Researcher: The target is a ketosteroid isomerase from Actinomycetes: MDSSTTLAVAGKYADAVAAKDFGAVAALFTEDVVWHQPGDHRLAGAHVGGDAVARMLGAQLAATNGTLEITPTGPTMVNGALFTIPVHFSARRDGAEMAMAGVDVFRVENDRIAEVWLFSADQEAENAFWDAN

The starting antibody Fv, with heavy (HC) and light (LC) chains each numbered sequentially, is: VH: EVQLVQSGAEVKKPGSSVKVSCKASGYTIRLSQLHWVRQAPGQSLEWIGYIFQGFYLIDYNQKFKNRATLTVDNPTNTAYMELSSLRSEDTAFYYCVNSRSLEDYWGQGTLVTVSS VL: DIQLTQSPSTLSASVGDRVTITCRASESISGNGKNQLTWFQQKPGKAPKLLMYANDKRASGVPSRFSGSGSGTEFTLTISSLQPDDFATYYCQQNLGFRFSFGQGTKVEVK

The two are predicted to dock like this:
């Protein structure tokens, strides 16, 4: 896979998250996508397959009432089939909020996202945020 | 171009149910929030709930939680709102609303009249 | 649950008047750096029509006499010079998250 294909997928992802177009994000995944959610909380770990990823991301959207925002903070960087984007992300729950820097890493396969690793700058704060009742 | 086309007007008796359809074109209905809103004659707009099927999300205004059911039929790209145990105060225009980006798109509305 | 309160409930005005309608939210709706307030216009017997979105952006075909302003918990819709077509009821709506709220409406009627 050449870097131009990877960059094109990265552009679609960046546009979708900036617009909070979560349906467009989901449309970029392969059916067997693997999502690695960082940390030690009830949503952490590897989520395997489009259905499992949709349920995990849906749980995030429900808990935050759709206030999850992801904003690119630097250039997209590409290495073969991999791309990475530095981000700032934030979300609100009843009586709580989080906002921090992160890095998102993606593996592209056949013009779609096949694997995702998220990295969070303040993992302890994120763990507490997702485990709040 | 995004369009939402709703089923026609209905006249119902108290105690029955109504099921309003909302067919989407120009986008895939499961991949966005599809909201239902109503307006009784001479009253303000009232939010009923939303469905975002692609993420397994359904949520309701507490007022309607026990009587409203929101569904999506993916093959026909059509959403449905069913309201049970109808009362005269449920007489209203019912609207489906797509909320995917910065703009919302509204269906044309469906008048439901509940009378003896 | 975010409550929206509009003022005034009814406003009597003449063609050419400057009209201002206020929408107050029970908590901030400008979260994440974006204004999430929408204005609708509704005439009797018609569906609500999108007027303004993202607080200050006009929907397609909306005349420049309509403008929106405000942030946080207080927002205004202004009609700079009222026209005969503008006698209607105006609603604010928030969609910061997935749960919608609507104001109770402001009826603008001929004086």
């Amino acid at each position: 896979m050449d870097s131009s294909t990877t960059l094109a997928v990265a552009g679609k992802y960046a546009d979708a998250v900036a617009a909070k177009d979560f349906g467009a994000v989901a449309a970029l995944f392969t059916e067997d996508v693997v999502w690695h959610q960082p940390g030690d909380h009830r949503l952490a770990g590897a989520h395997v397959g489009g259905d499992a990823v949709a349920r995990m991301l849906g749980a995030q959207l429900a808990a935050t009432n759709g206030t999850l925002e992801i904003t690119p903070t630097g250039p997209t960087m590409v290495n073969g089939a991999l791309f990475t984007i530095p981000v700032h992300f934030s979300a609100r729950r009843d009586g709580a909020e989080m906002a921090m820097a992160g890095v998102d890493v993606f593996r592209v396969e056949n013009d779609r996202i096949a694997e995702v690793w998220l990295f969070s700058a303040d993992q302890e704060a994120e763990n507490a945020f997702w485990d709040a009742n | 171009e995004v369009q939402l086309v709703q089923s026609g007007a209905e006249v119902k008796k108290p105690g029955s149910s109504v099921k309003v359809s909302c067919k989407a074109s120009g986008y895939t209905i499961r991949l966005s929030q599809l909201h239902w809103v109503r307006q009784a004659p001479g009253q303000s707009l009232e939010w009923i709930g939303y469905i975002f099927q692609g993420f397994y999300l359904i949520d309701y205004n507490q007022k309607f939680k026990n009587r409203a059911t929101l569904t999506v039929d993916n093959p026909t790209n059509t959403a449905y709102m069913e309201l049970s145990s109808l009362r005269s105060e449920d007489t209203a225009f019912y609207y489906c609303v797509n909320s995917r980006s910065l703009e919302d798109y509204w269906g044309q509305g469906t008048l439901v009249t509940v009378s003896s | 649950d975010i409550q929206l309160t509009q003022s005034p409930s009814t406003l009597s005005a003449s063609v050419g008047d400057r009209v201002t309608i206020t929408c107050r939210a029970s908590e901030s709706i400008s979260g994440n750096g974006k204004n999430q307030l929408t204005w609708f216009q509704q005439k009797p017997g018609k569906a609500p029509k999108l007027l303004m979105y993202a607080n200050d952006k006009r929907a397609s075909g909306v005349p420049s006499r309509f403008s929106g302003s405000g942030s946080g918990t207080e927002f205004t819709l202004t009609i700079s010079s009222l026209q005969p077509d503008d006698f209607a009821t105006y609603y604010c709506q928030q969609n910061l998250g997935f749960r919608f709220s609507f104001g109770q409406g402001t009826k603008v009627e001929v004086k």

Modeller: All structures and effects on binding are computed, not measured by experiment.

Researcher: Might HC F52N and F55Y with LC R99T be expected to bind more poorly?

Modeller: Yes, poorer binding is expected. HC Y55 adds a hydrogen bond to the target's F22 backbone, but the small, polar HC N52 gives up the ring's packing against target F22 and G23. LC T99 only grazes target N65. The parent sequence stays.

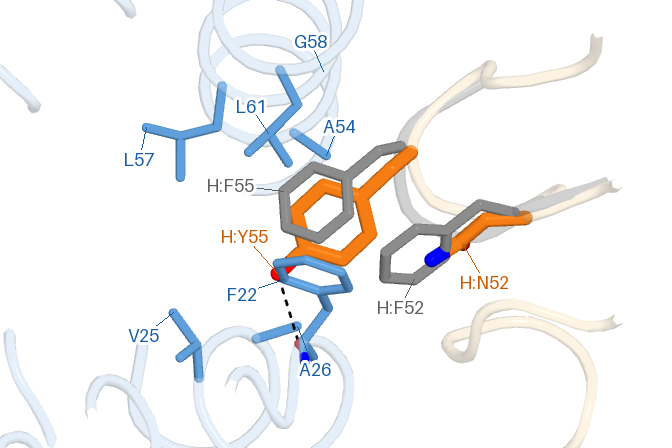
HC F55Y and F52N near target F22, A26 and L57, with old side chains gray, new ones orange and target residues blue. Each close-up shows one of several predicted models, with close polar atoms joined by dashes; the text follows the consensus of the predictions, so the two can differ.

Researcher: Does HC F52M with F55Y strengthen binding?

Modeller: No, predicted binding gets weaker. HC M52 reaches target F22 but loses G23, and LC N32 loses its hydrogen bond to target E69. A flexible methionine may cover this patch less well than a flat ring.

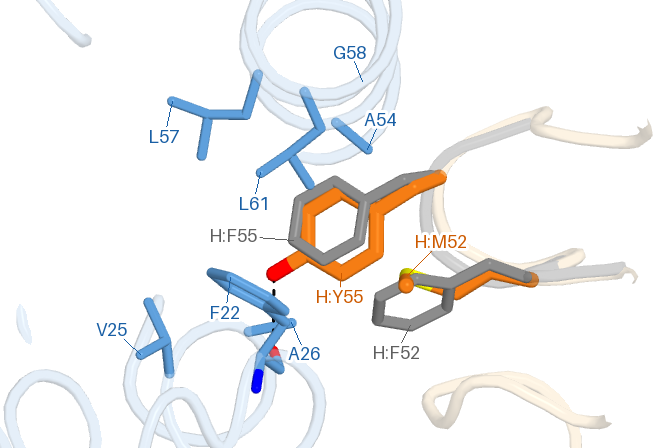
HC F55Y and F52M near target F22, A54 and L61.

Researcher: Is HC L57Q with LC K34G and F98Q a gain or a loss?

Modeller: A large predicted loss. LC F98, in CDR-L3, lies against target F22, L61 and G66 and makes a backbone hydrogen bond with N65; glutamine keeps only faint contact. HC Q57 hydrogen-bonds to the target's G58 backbone but leaves L61 and A62, while LC G34 drops a marginal contact. Stripping hydrophobic cover from target L61 is a plausible cause.

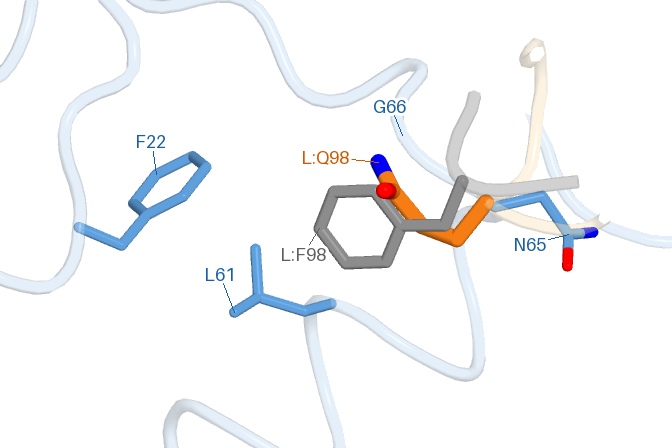
LC F98Q with target F22, L61, N65 and G66.

Researcher: Should we expect HC Y56I with R100F to bind more poorly?

Modeller: Yes, far more poorly, and no reliable binding pose is predicted. In the parent sequence, HC Y56 hydrogen-bonds to target D51 and HC R100 forms a salt bridge with target D21. Neither hydrophobic replacement can offer those acids a polar partner.

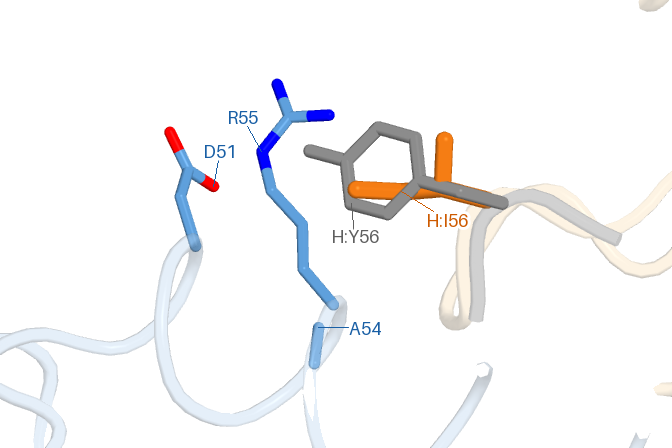
HC Y56I with target D51, A54 and R55.

Researcher: Does HC F52L with F55Y improve binding?

Modeller: No, it is predicted to weaken. Leucine, like methionine, contacts target F22 but misses G23, so hydrophobicity alone seems insufficient. HC Y55 also loses target A26 and L61 here.

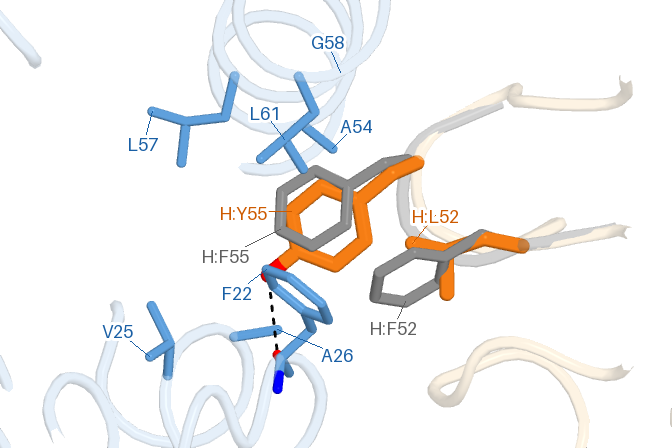
HC F55Y and F52L near target F22, A26 and L61.

Researcher: Is HC F55N with LC S28D and F98L a gain or a loss?

Modeller: Seemingly a heavy loss, with no trustworthy pose modelled. HC F55, in CDR-H2, normally nestles among target F22, A26, A54, L57, G58 and L61, a nonpolar helical surface ill suited to asparagine. LC F98 loses its ring too, so blame cannot be assigned. LC S28 had no stable contact.

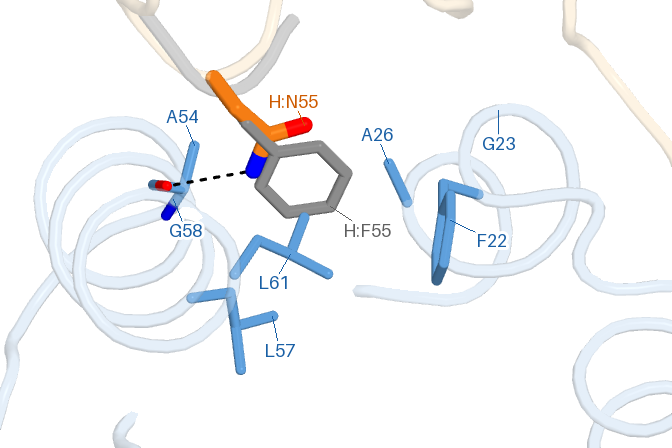
HC F55N with target F22, A26, A54, L57 and L61.

Researcher: Might HC Q53N with F55Y bind more poorly?

Modeller: No, predicted binding is similar, and the parent sequence stays. HC 53 makes no lasting contact either way. HC Y55 preserves the ring's packing and hydrogen-bonds to the target's F22 backbone. Tyrosine thus looks tolerated, which points to HC F52 replacement as the likelier cost in the earlier tyrosine variants.

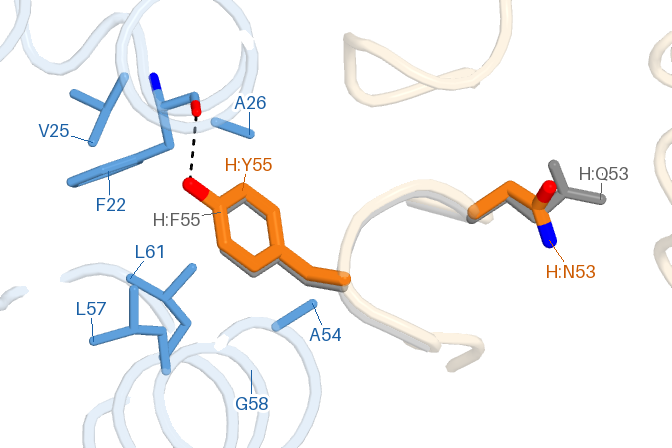
HC F55Y and Q53N near target F22, L57 and G58.

Researcher: Does HC F55T with R100H strengthen binding?

Modeller: No, it is predicted to be much weaker, with no dependable pose. Threonine is probably too small to fill the ring's place, and histidine, shorter than arginine and mostly neutral, is a poor partner for target D21.

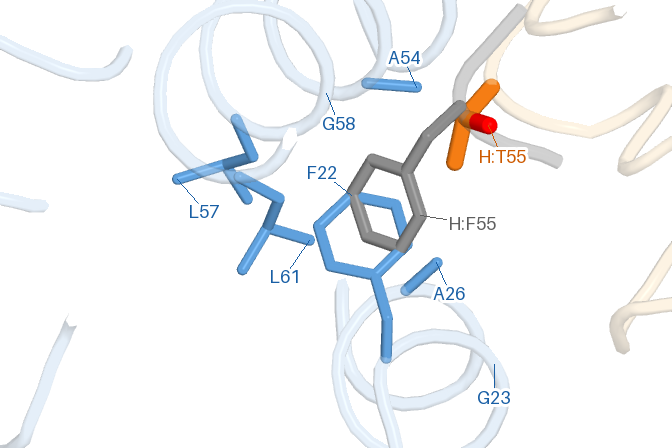
HC F55T with target F22, A26, L57 and L61.

Researcher: How does HC R100L with LC E27Q fare, gain or loss?

Modeller: A predicted loss. Leucine cannot form the salt bridge with target D21, and light-chain contacts with target N65 and E69 also fall away. LC 27 has no stable contact before or after, so the missing HC charge is the likelier cause.

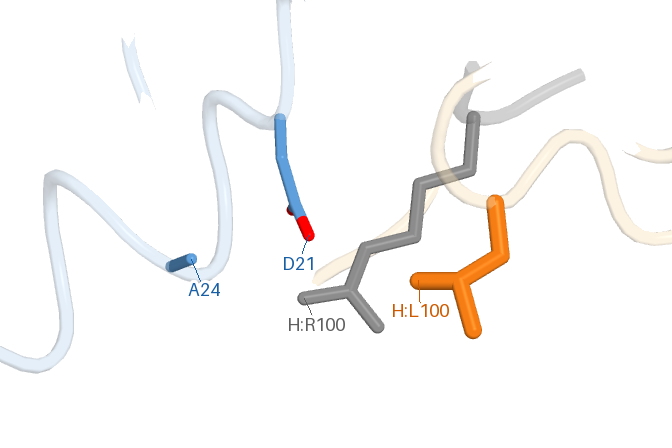
HC R100L with target D21 and A24.

Researcher: Would HC L31I and Y56H with LC S28Q be expected to bind more poorly?

Modeller: Yes, weaker binding is expected. HC H56 keeps the hydrogen bond to target D51 but no longer packs against it, and HC I31 only brushes target G23. HC L57 also slips off target L61 and A62. A new bond from the LC Q28 backbone to target R92 apparently cannot compensate.

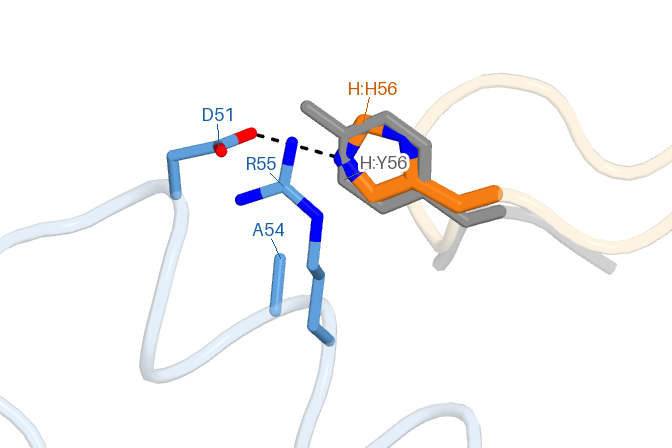
HC Y56H with target D51, A54 and R55.

Researcher: Does HC L31I and F55Q with LC F98K strengthen binding?

Modeller: No, predicted binding is far weaker, and the pose is uncertain. Both rings that share target F22 and L61 become polar or charged, which probably leaves that greasy surface poorly matched. The parent sequence is still the starting one.

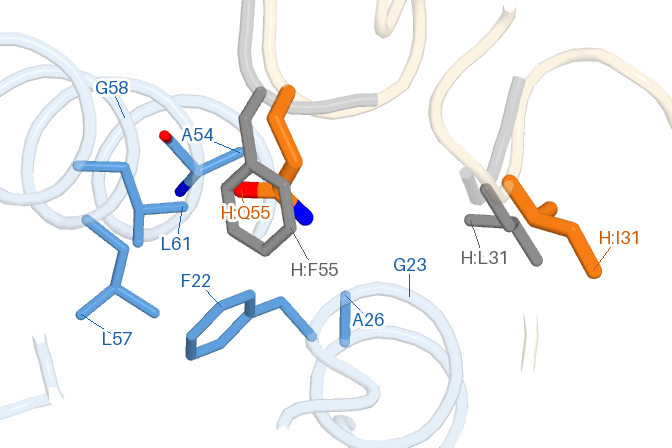
HC F55Q and L31I, laid onto the parent sequence's pose, near target F22, G23 and L61.

Researcher: Is HC S99R with LC L96Y a gain or a loss?

Modeller: A predicted gain, and this becomes the parent sequence. LC L96 only skimmed the target, whereas the larger tyrosine rests against target T67 and R92. New hydrogen bonds link the LC S28 backbone to target R92, and the LC F98 and R99 backbones to target N65. HC R99 has no stable contact, so the tyrosine is the likelier contributor, though it is never tested alone.

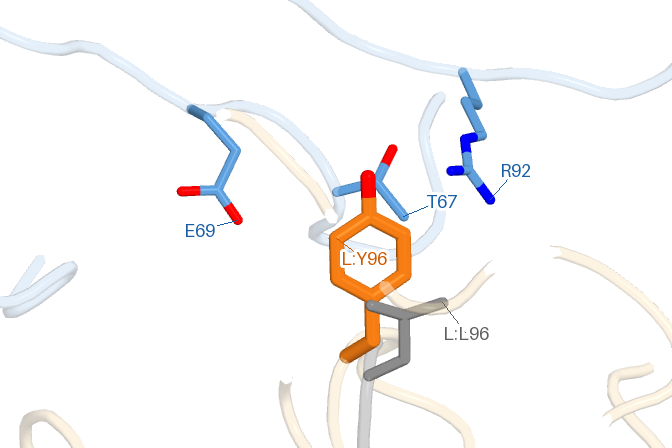
LC L96Y with target T67, E69 and R92.

Researcher: Might HC F55V and S101F with LC G97W bind more poorly?

Modeller: Yes, poorer binding is predicted. HC F101 gains target A19 and LC W97 gains target N65, T67 and R92, but HC V55 retains only target L57 and G58. LC F98 also leaves target F22, and LC E27 loses a salt bridge with target R92. Added bulk elsewhere does not seem to replace the central ring.

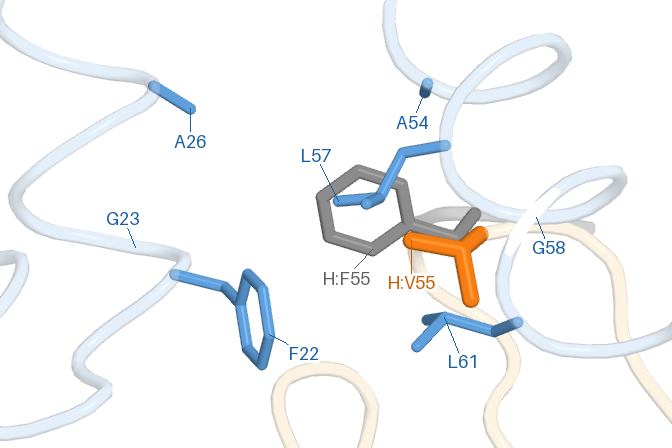
HC F55V with target F22, L57, G58 and L61.

Researcher: Does HC S101D with LC S30H strengthen binding?

Modeller: No, it weakens in the prediction. HC D101 settles against target A19, LC H30 grazes target E69, and a hydrogen bond to the target's A18 backbone passes from LC K34 to N32. These contacts don't explain the loss, though a new acid near target D21 might be repelled.

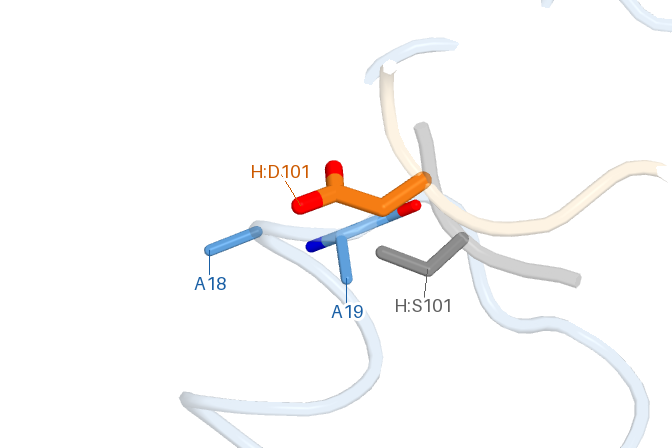
HC S101D with target A18 and A19.

Researcher: Is HC G54V and L57A with LC Q36F a gain or a loss?

Modeller: A predicted gain, so these mutations are kept. LC Q36 hardly reached target K20, while phenylalanine lies against both A19 and K20. HC R99 now hydrogen-bonds to the target's A19 backbone, and HC L102 contacts the same residue. HC V54 touches the target only lightly, and HC A57 gives up leucine's packing against target G58, L61 and A62. Better coverage around target A19 may outweigh that, but no mutation is isolated.

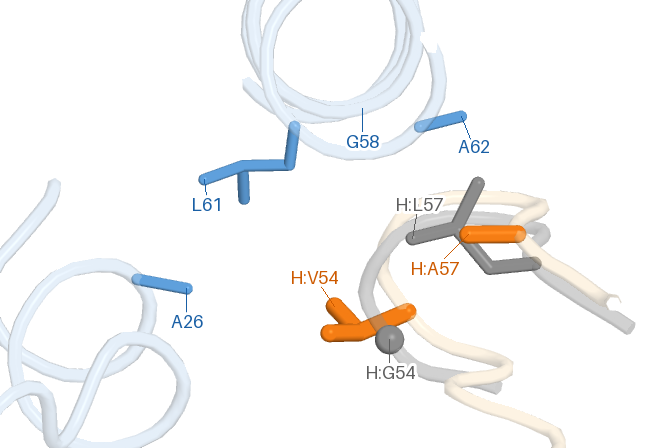
HC L57A and G54V near target A26, G58, L61 and A62.

Researcher: Which design is best overall?

Modeller: That last variant, carrying HC G54V, L57A and S99R with LC Q36F and L96Y. Its modelled interface is confident, and it is predicted to bind far better than the start: VH: EVQLVQSGAEVKKPGSSVKVSCKASGYTIRLSQLHWVRQAPGQSLEWIGYIFQVFYAIDYNQKFKNRATLTVDNPTNTAYMELSSLRSEDTAFYYCVNRRSLEDYWGQGTLVTVSS VL: DIQLTQSPSTLSASVGDRVTITCRASESISGNGKNFLTWFQQKPGKAPKLLMYANDKRASGVPSRFSGSGSGTEFTLTISSLQPDDFATYYCQQNYGFRFSFGQGTKVEVK

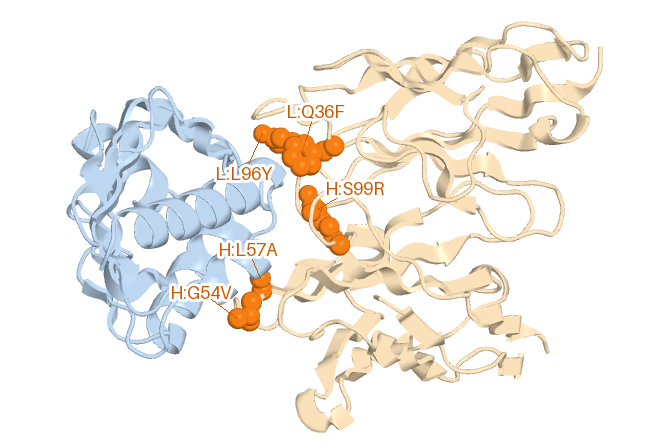
The final complex, with the target pale blue, the binder pale orange and side chains that differ from the start as orange spheres.

Researcher: What does this target want from a binder?

Modeller: The predictions favor aromatic rings around target F22, G23 and L61: phenylalanine at HC 52 and LC 98, and phenylalanine or tyrosine at HC 55. They favor HC Y56 as a partner for target D51, and keeping HC R100, although its salt bridge with target D21 is not among the final contacts.

The predicted gains accompany further rings: LC F36 over target A19 and K20, and LC Y96, which ends up against target K20 and T67 and hydrogen-bonded to E69. Polar support comes from HC R99 at the target's A19 backbone, LC N32 at target E69 and LC E27 at target R92.

Since mutations always come in groups, individual roles remain inferences. Still, the predictions argue against small, aliphatic or polar replacements for the central rings, and against trading their packing for an extra hydrogen bond.